The target was a DUF2384 domain-containing protein from a Gammaproteobacteria bacterium.

Target sequence: MGLPADSEEQLGTEPQEPTRLEMGRAGLQAFFAITAEWSLSAEQQRLLLGNPGRSRFYLFKAGKAASLSDDELDRLAYVSGIYATLNILYSPANCLRWLNNPGSGEMIWGRGSPMEYLLSGGIVAMADIHRYLNGLRGGA

Starting minibinder sequence: EEEEEEEEEEEEDDEEEFKELERELILKMIKDFYKRYNKRNGGERPSIKEVFSLLVKSILKILKALKKYLKKIKKK

The predicted pose of the binder on its target:
Amino acid sequence: MGLPADSEEQLGTEPQEPTRLEMGRAGLQAFFAITAEWSLSAEQQRLLLGNPGRSRFYLFKAGKAASLSDDELDRLAYVSGIYATLNILYSPANCLRWLNNPGSGEMIWGRGSPMEYLLSGGIVAMADIHRYLNGLRGGA
Amino acid sequence: EEEEEEEEEEEEDDEEEFKELERELILKMIKDFYKRYNKRNGGERPSIKEVFSLLVKSILKILKALKKYLKKIKKK
Repeated sequence: MGLPADSEEQLGTEPQEPTRLEMGRAGLQAFFAITAEWSLSAEQQRLLLGNPGRSRFYLFKAGKAASLSDDELDRLAYVSGIYATLNILYSPANCLRWLNNPGSGEMIWGRGSPMEYLLSGGIVAMADIHRYLNGLRGGA
Repeated sequence: EEEEEEEEEEEEDDEEEFKELERELILKMIKDFYKRYNKRNGGERPSIKEVFSLLVKSILKILKALKKYLKKIKKK
């Protein structure tokens, strides 16, 4: 009985790129670490992830996620980028102050704090905030 | 019965401490990574997906090494 018709790529010439599953699980670890530092509730965490069902969200928290969608992976990427860019710009206390200050993004999305925008605006809000913060870094 | 609960509680405490260490390490890696990841030689800013892929790869390598190291320390 031979092996299934698996590809010859099993010869171990893999480039050290993470698989989609590895990317999702490690990215979720980063996401939960960041959102815990932001003091977000489980409901708020679900909103940032694109509102996965409760069972799927539990699997995310337990480290037992199977596969994340492209949208979910993009959300993880934006959250990590926003967190890092904020910490380049501000002290830890000022990162939280900025996120929760209704005036922080008045020129971009109008009313509401950046966190309120993130929680309601989906990927578009994440991209807007990330682009804005990178502009503050001076665009080197 | 109660012995199983005690074992689960002890394992849960160790898991909680390990998770806190992982959390702090991950957060530090994210901050350090983005400080260093700023291409200069004509490198345009990579897409958010590309940056995330590199970050996750670094996180995976470090967490794997940490688990091996902690296993060695606990056995001693």

All structures and changes in binding described here were computed, not measured.

The I26D edit sharply lowered the binder's predicted affinity. In the parent sequence, I26 of the binder's first helix lay against target Q29 and A30. Aspartate formed a hydrogen bond to Q29 but lost A30, and the binder shifted on the target. The new bond apparently could not make up for placing a charge where a hydrophobic side chain had been.

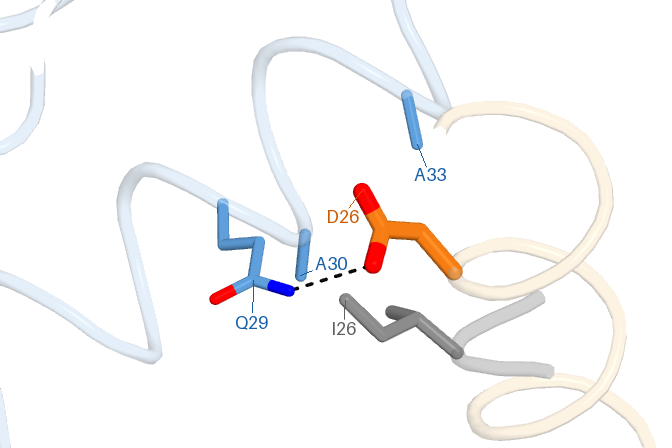
I26D beside target Q29, A30 and A33, with the old side chain in gray, the new one in orange and target residues in blue. Dashes in these pictures mark polar contacts in a single prediction; the description keeps to bonds found in a majority of the models.

I26Q was likely, relative to the parent sequence, to be highly detrimental to binding. Glutamine still touched target Q29 but also gave up A30. Because it is neutral, charge alone probably did not explain the aspartate result; the position seemed to need a nonpolar surface.

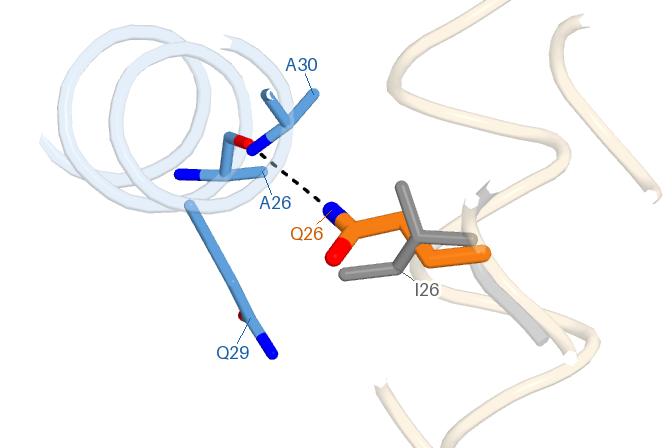
I26Q with target A26, Q29 and A30.

Variant I30F/F52Y gave a large predicted loss of affinity. Binder I30 had rested against target A30, I34 and Y83, and F52, in the second helix, against target G27, L76 and A77. The variant could not be placed reliably on the target. Both edits added bulk at closely fitted sites, so crowding was plausible, but their effects could not be separated.

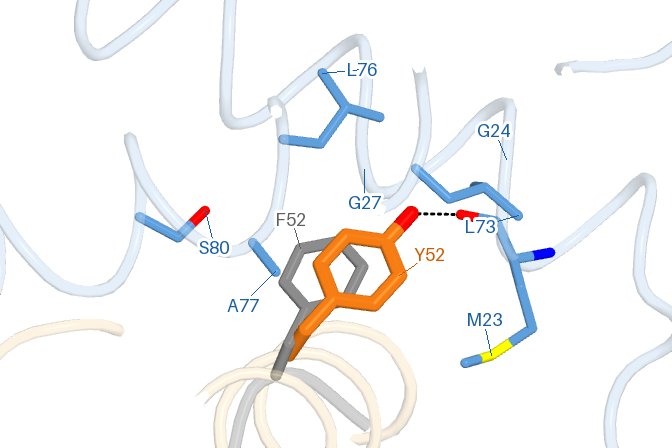
F52Y among target M23, G27, L73, L76, A77 and S80.

Taken alone, L27D was predicted to bind less tightly than the parent sequence. Leucine in the binder's first helix had covered target A33, I34 and Y83. Aspartate lost these contacts and brought its negative charge close to target E37, while the binder moved and its Y34 left target G81. Lost hydrophobic packing and charge repulsion probably both contributed.

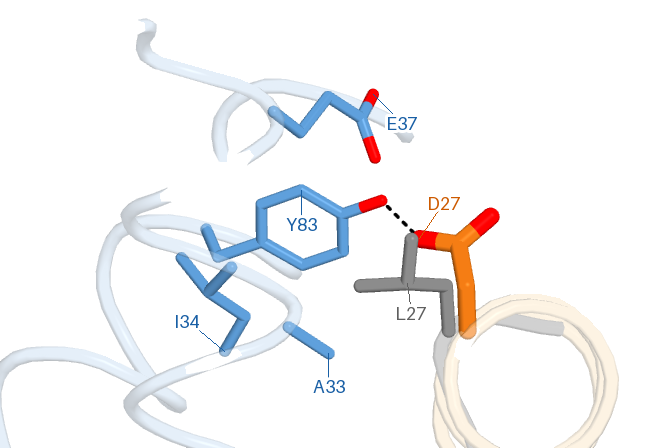
L27D with target A33, I34, E37 and Y83.

Under R45Y, predicted affinity held steady. Arginine at this binder loop position had only grazed target N134, whereas tyrosine lay against both H130 and N134. The added contact brought no evident benefit, and the edit was not kept.

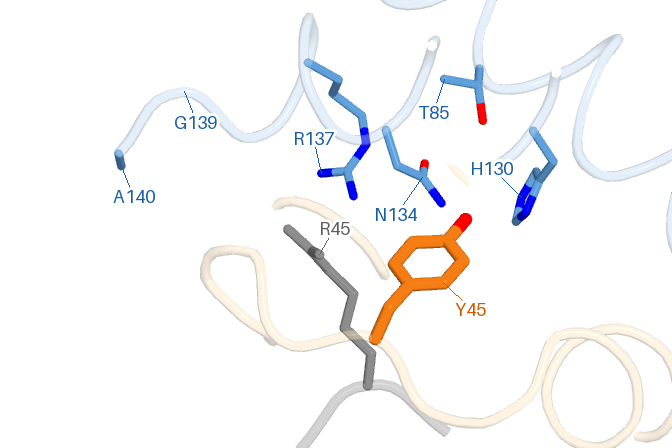
R45Y near target H130, N134 and R137.

Modelled binding after I30L/K57N was reduced. Leucine at binder position 30 retained target I34 and Y83 but lost A30, while asparagine at position 57, in the second helix, touched target P18 as lysine had. New contacts elsewhere, including binder Y34 with target I88, did not rescue the variant. Isoleucine's branching may have fitted the site better, although neither edit was tested alone.

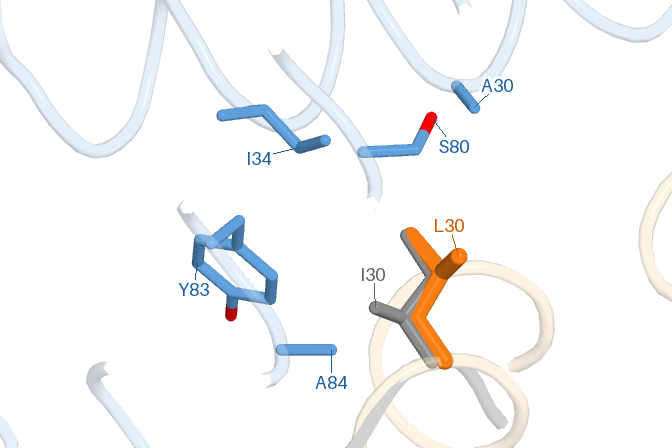
I30L with target A30, I34, Y83 and A84.

The F52K/L63A pair greatly lowered predicted affinity, and no dependable bound arrangement emerged. Binder L63, in the second helix, had only brushed target Q29, whereas F52 had occupied the nonpolar surface of target G27, L76 and A77. A charged lysine there was the more obvious suspect, but shortening L63 could also have disturbed the binder's own helix packing.

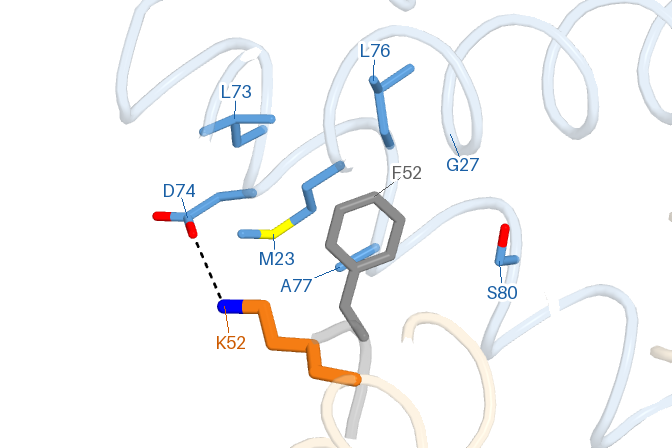
F52K among target M23, G27, L73, L76 and A77.

L60V was predicted to be beneficial for binding relative to the parent sequence. Leucine in the binder's second helix had contacted target P18, E22 and A26. The shorter valine kept P18 and E22 and released A26, and neighboring binder K61 now reached target P18. A smaller side chain may have let this part of the helix settle more comfortably. The variant became the parent sequence.

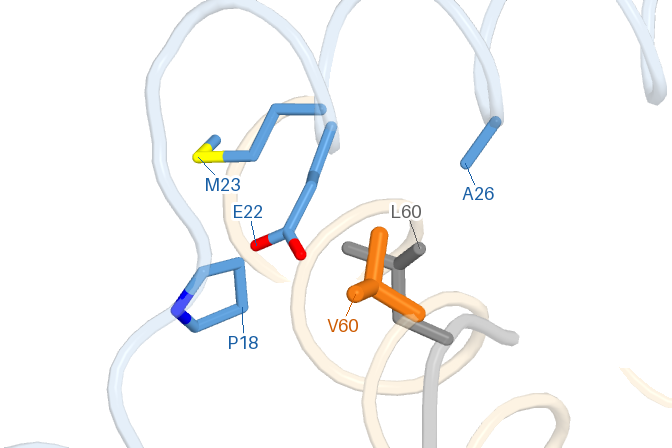
L60V with target P18, E22, M23 and A26.

Variant F52I/K57I produced a large loss in predicted affinity. In the parent sequence, binder F52 spanned target G27, L76, A77 and S80; isoleucine kept only A77 of these and touched M23 and L73 instead. At binder position 57, isoleucine retained target P18 but lost M23, and binder K61 also left P18. Hydrophobicity without the flat ring may have been insufficient at position 52, though the second edit could have shared responsibility.

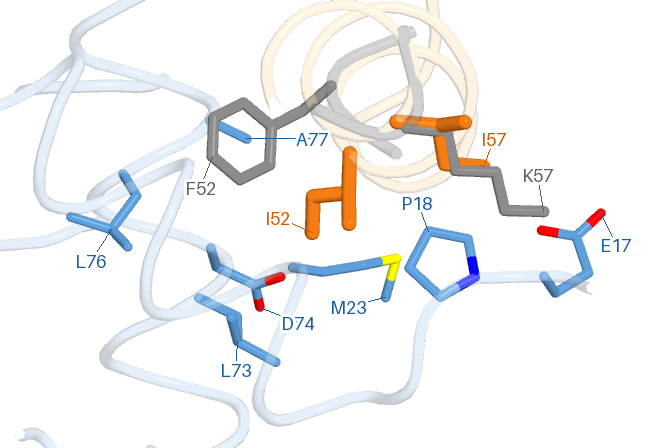
F52I/K57I with target P18, M23, L73, L76 and A77.

Taken together, N38Y/I48P was expected to bind more tightly than the parent sequence. Tyrosine at position 38 of the binder's first helix kept asparagine's contact with target R137 and added the hydrophobic I88. Proline at position 48 touched target A77, Y78 and H130, just as isoleucine had. The ring may have extended the nonpolar interface, and proline, often well suited to the start of a helix, may have stiffened the second one. Neither edit could be credited individually, and both joined L60V in the parent sequence.

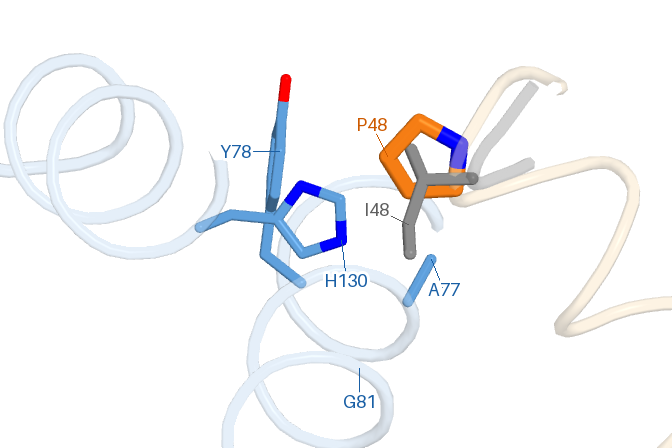
I48P with target A77, Y78, G81 and H130.

Under K68R, computed affinity stayed about the same. Neither lysine nor arginine at this position in the binder's second helix made a lasting contact with the target, consistent with a neutral exchange of positive side chains. The parent sequence was retained.

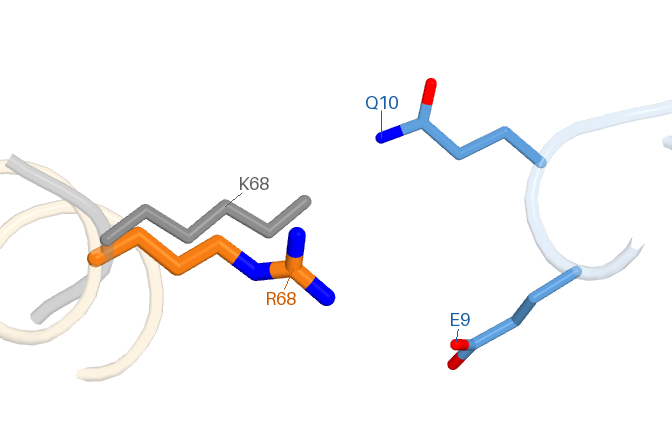
K68R with target E9 and Q10, the old binder overlaid on the new pose.

Predicted binding after K49R was essentially unchanged. Lysine in the binder's second helix had lain against target L73 and D74, forming a salt bridge with the latter. Arginine preserved these interactions, reached target A77, and engaged target D70 through a salt bridge and a backbone hydrogen bond. Elsewhere, binder K61 paired with target E17, while binder I59 lost target A26. The extra polar bonds may have done little more than replace interactions with water, and the edit was not adopted.

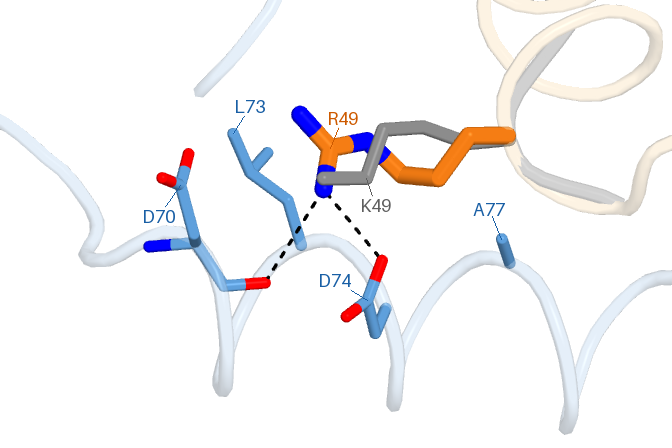
K49R with target D70, L73, D74 and A77.

I26S lowered the binder's predicted affinity. Serine remained against target A30 but lost Q29. Binder E22 exchanged its hydrogen bond to target Q29 for a salt bridge with target R25, and binder I30 and I59 lost target A30 and A26, respectively. With the aspartate and glutamine results, this suggested that position 26 needed a hydrophobic side chain large enough to cover both Q29 and A30.

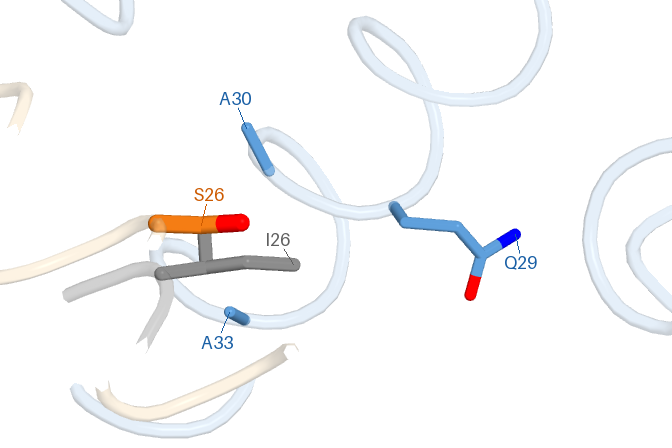
I26S with target Q29, A30 and A33.

E22K was likely to be neutral for binding relative to the parent sequence. Glutamate in the binder's first helix had formed a hydrogen bond to target Q29, whereas lysine found no stable partner. That bond therefore seemed dispensable, and even charge reversal was tolerated. The edit was not carried forward.

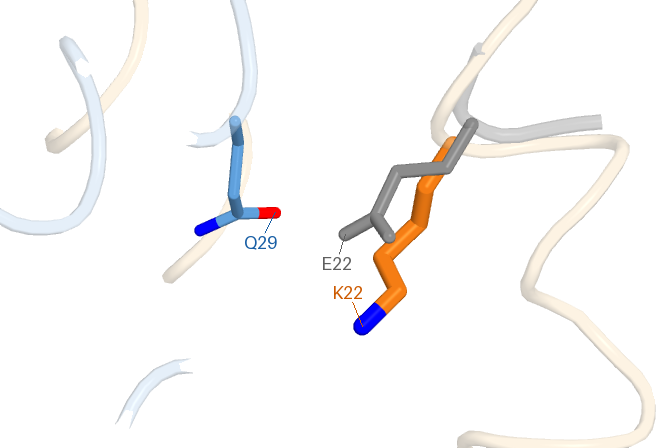
E22K with target Q29.

Variant L55M gave predicted affinity on a par with the parent sequence. Both side chains, in the binder's second helix, made only glancing contact with target S80. The hydrogen bonds from binder E22 to target Q29 and from binder Y34 to target S80 disappeared, as did the contact of binder I59 with target A26, at no evident cost. Leucine was retained.

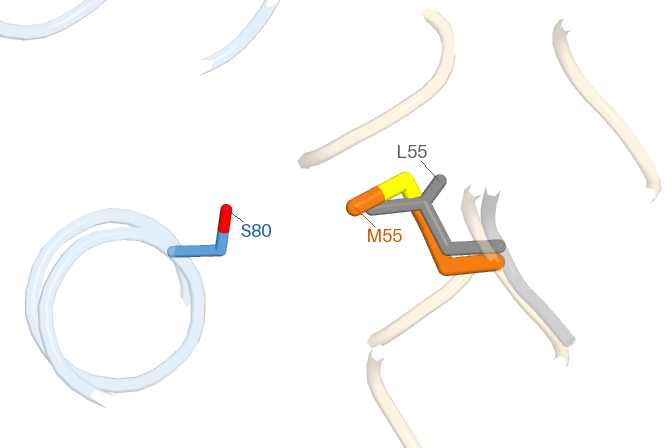
L55M with target S80.

Taken as a pair, E22N/L27W was predicted to bind far less tightly than the parent sequence, and its position on the target could not be modelled with confidence. Binder E22 had bonded to target Q29, and L27 had fitted against target A33, I34 and Y83. Since position 22 had tolerated lysine, the bulky tryptophan was the likelier cause, although it was not tested alone.

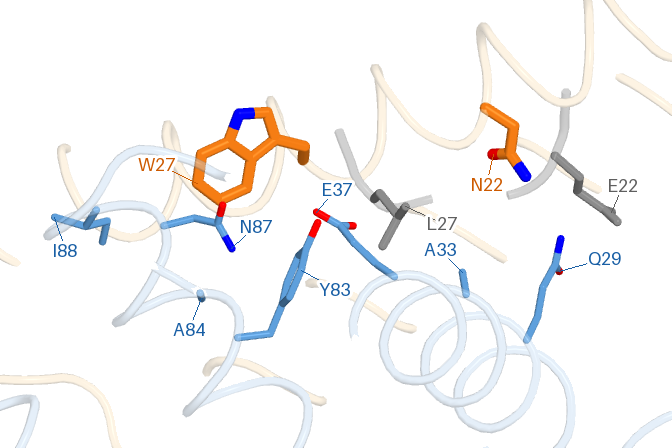
E22N/L27W with target Q29, A33, E37 and Y83.

The best design overall carried N38Y/I48P/L60V. It was predicted to bind far better than the starting design, and its interface was modelled with confidence.

Final sequence: EEEEEEEEEEEEDDEEEFKELERELILKMIKDFYKRYYKRNGGERPSPKEVFSLLVKSIVKILKALKKYLKKIKKK

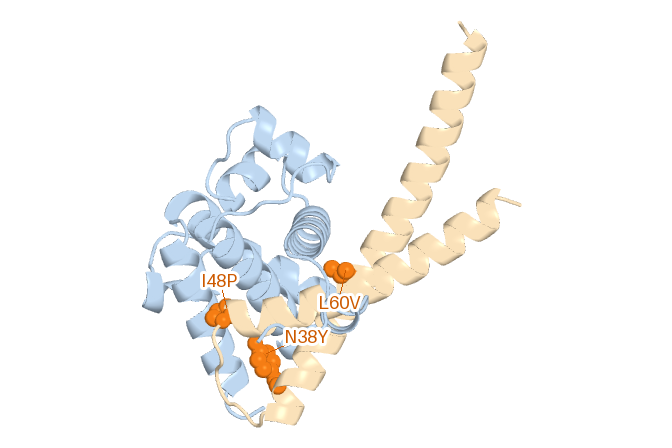
The final complex, with the target in pale blue, the binder in pale orange and the side chains changed from the start as orange spheres.

For this target, the predictions favored a closely fitted hydrophobic face spread over two binder helices. On the first, binder I26, L27 and I30 covered target Q29, A30, A33, I34 and Y83 with medium-sized aliphatic side chains, and binder Y34 lay over target S80, G81 and A84. On the second, they favored keeping the ring of F52 against target G27, L76, A77 and S80, although this position was only ever changed alongside another. Predicted gains came at the margins of this core, from the smaller valine at binder position 60, beside target P18 and E22, and from Y38 and P48 together, the former against target I88 and R137 and the latter against target A77, Y78 and H130.

The predictions disfavored polar residues at binder position 26, a negative charge at position 27 near target E37 and, less certainly, larger side chains at positions 27, 30 and 52. Binder lysines 49, 57 and 64 complemented target D74, E17 and E22, respectively, but the edits tried at binder positions 22, 45, 49, 55 and 68 made little difference on their own. Additional contacts did not by themselves improve predicted binding; side-chain shape and a well-fitted nonpolar core appeared to matter more.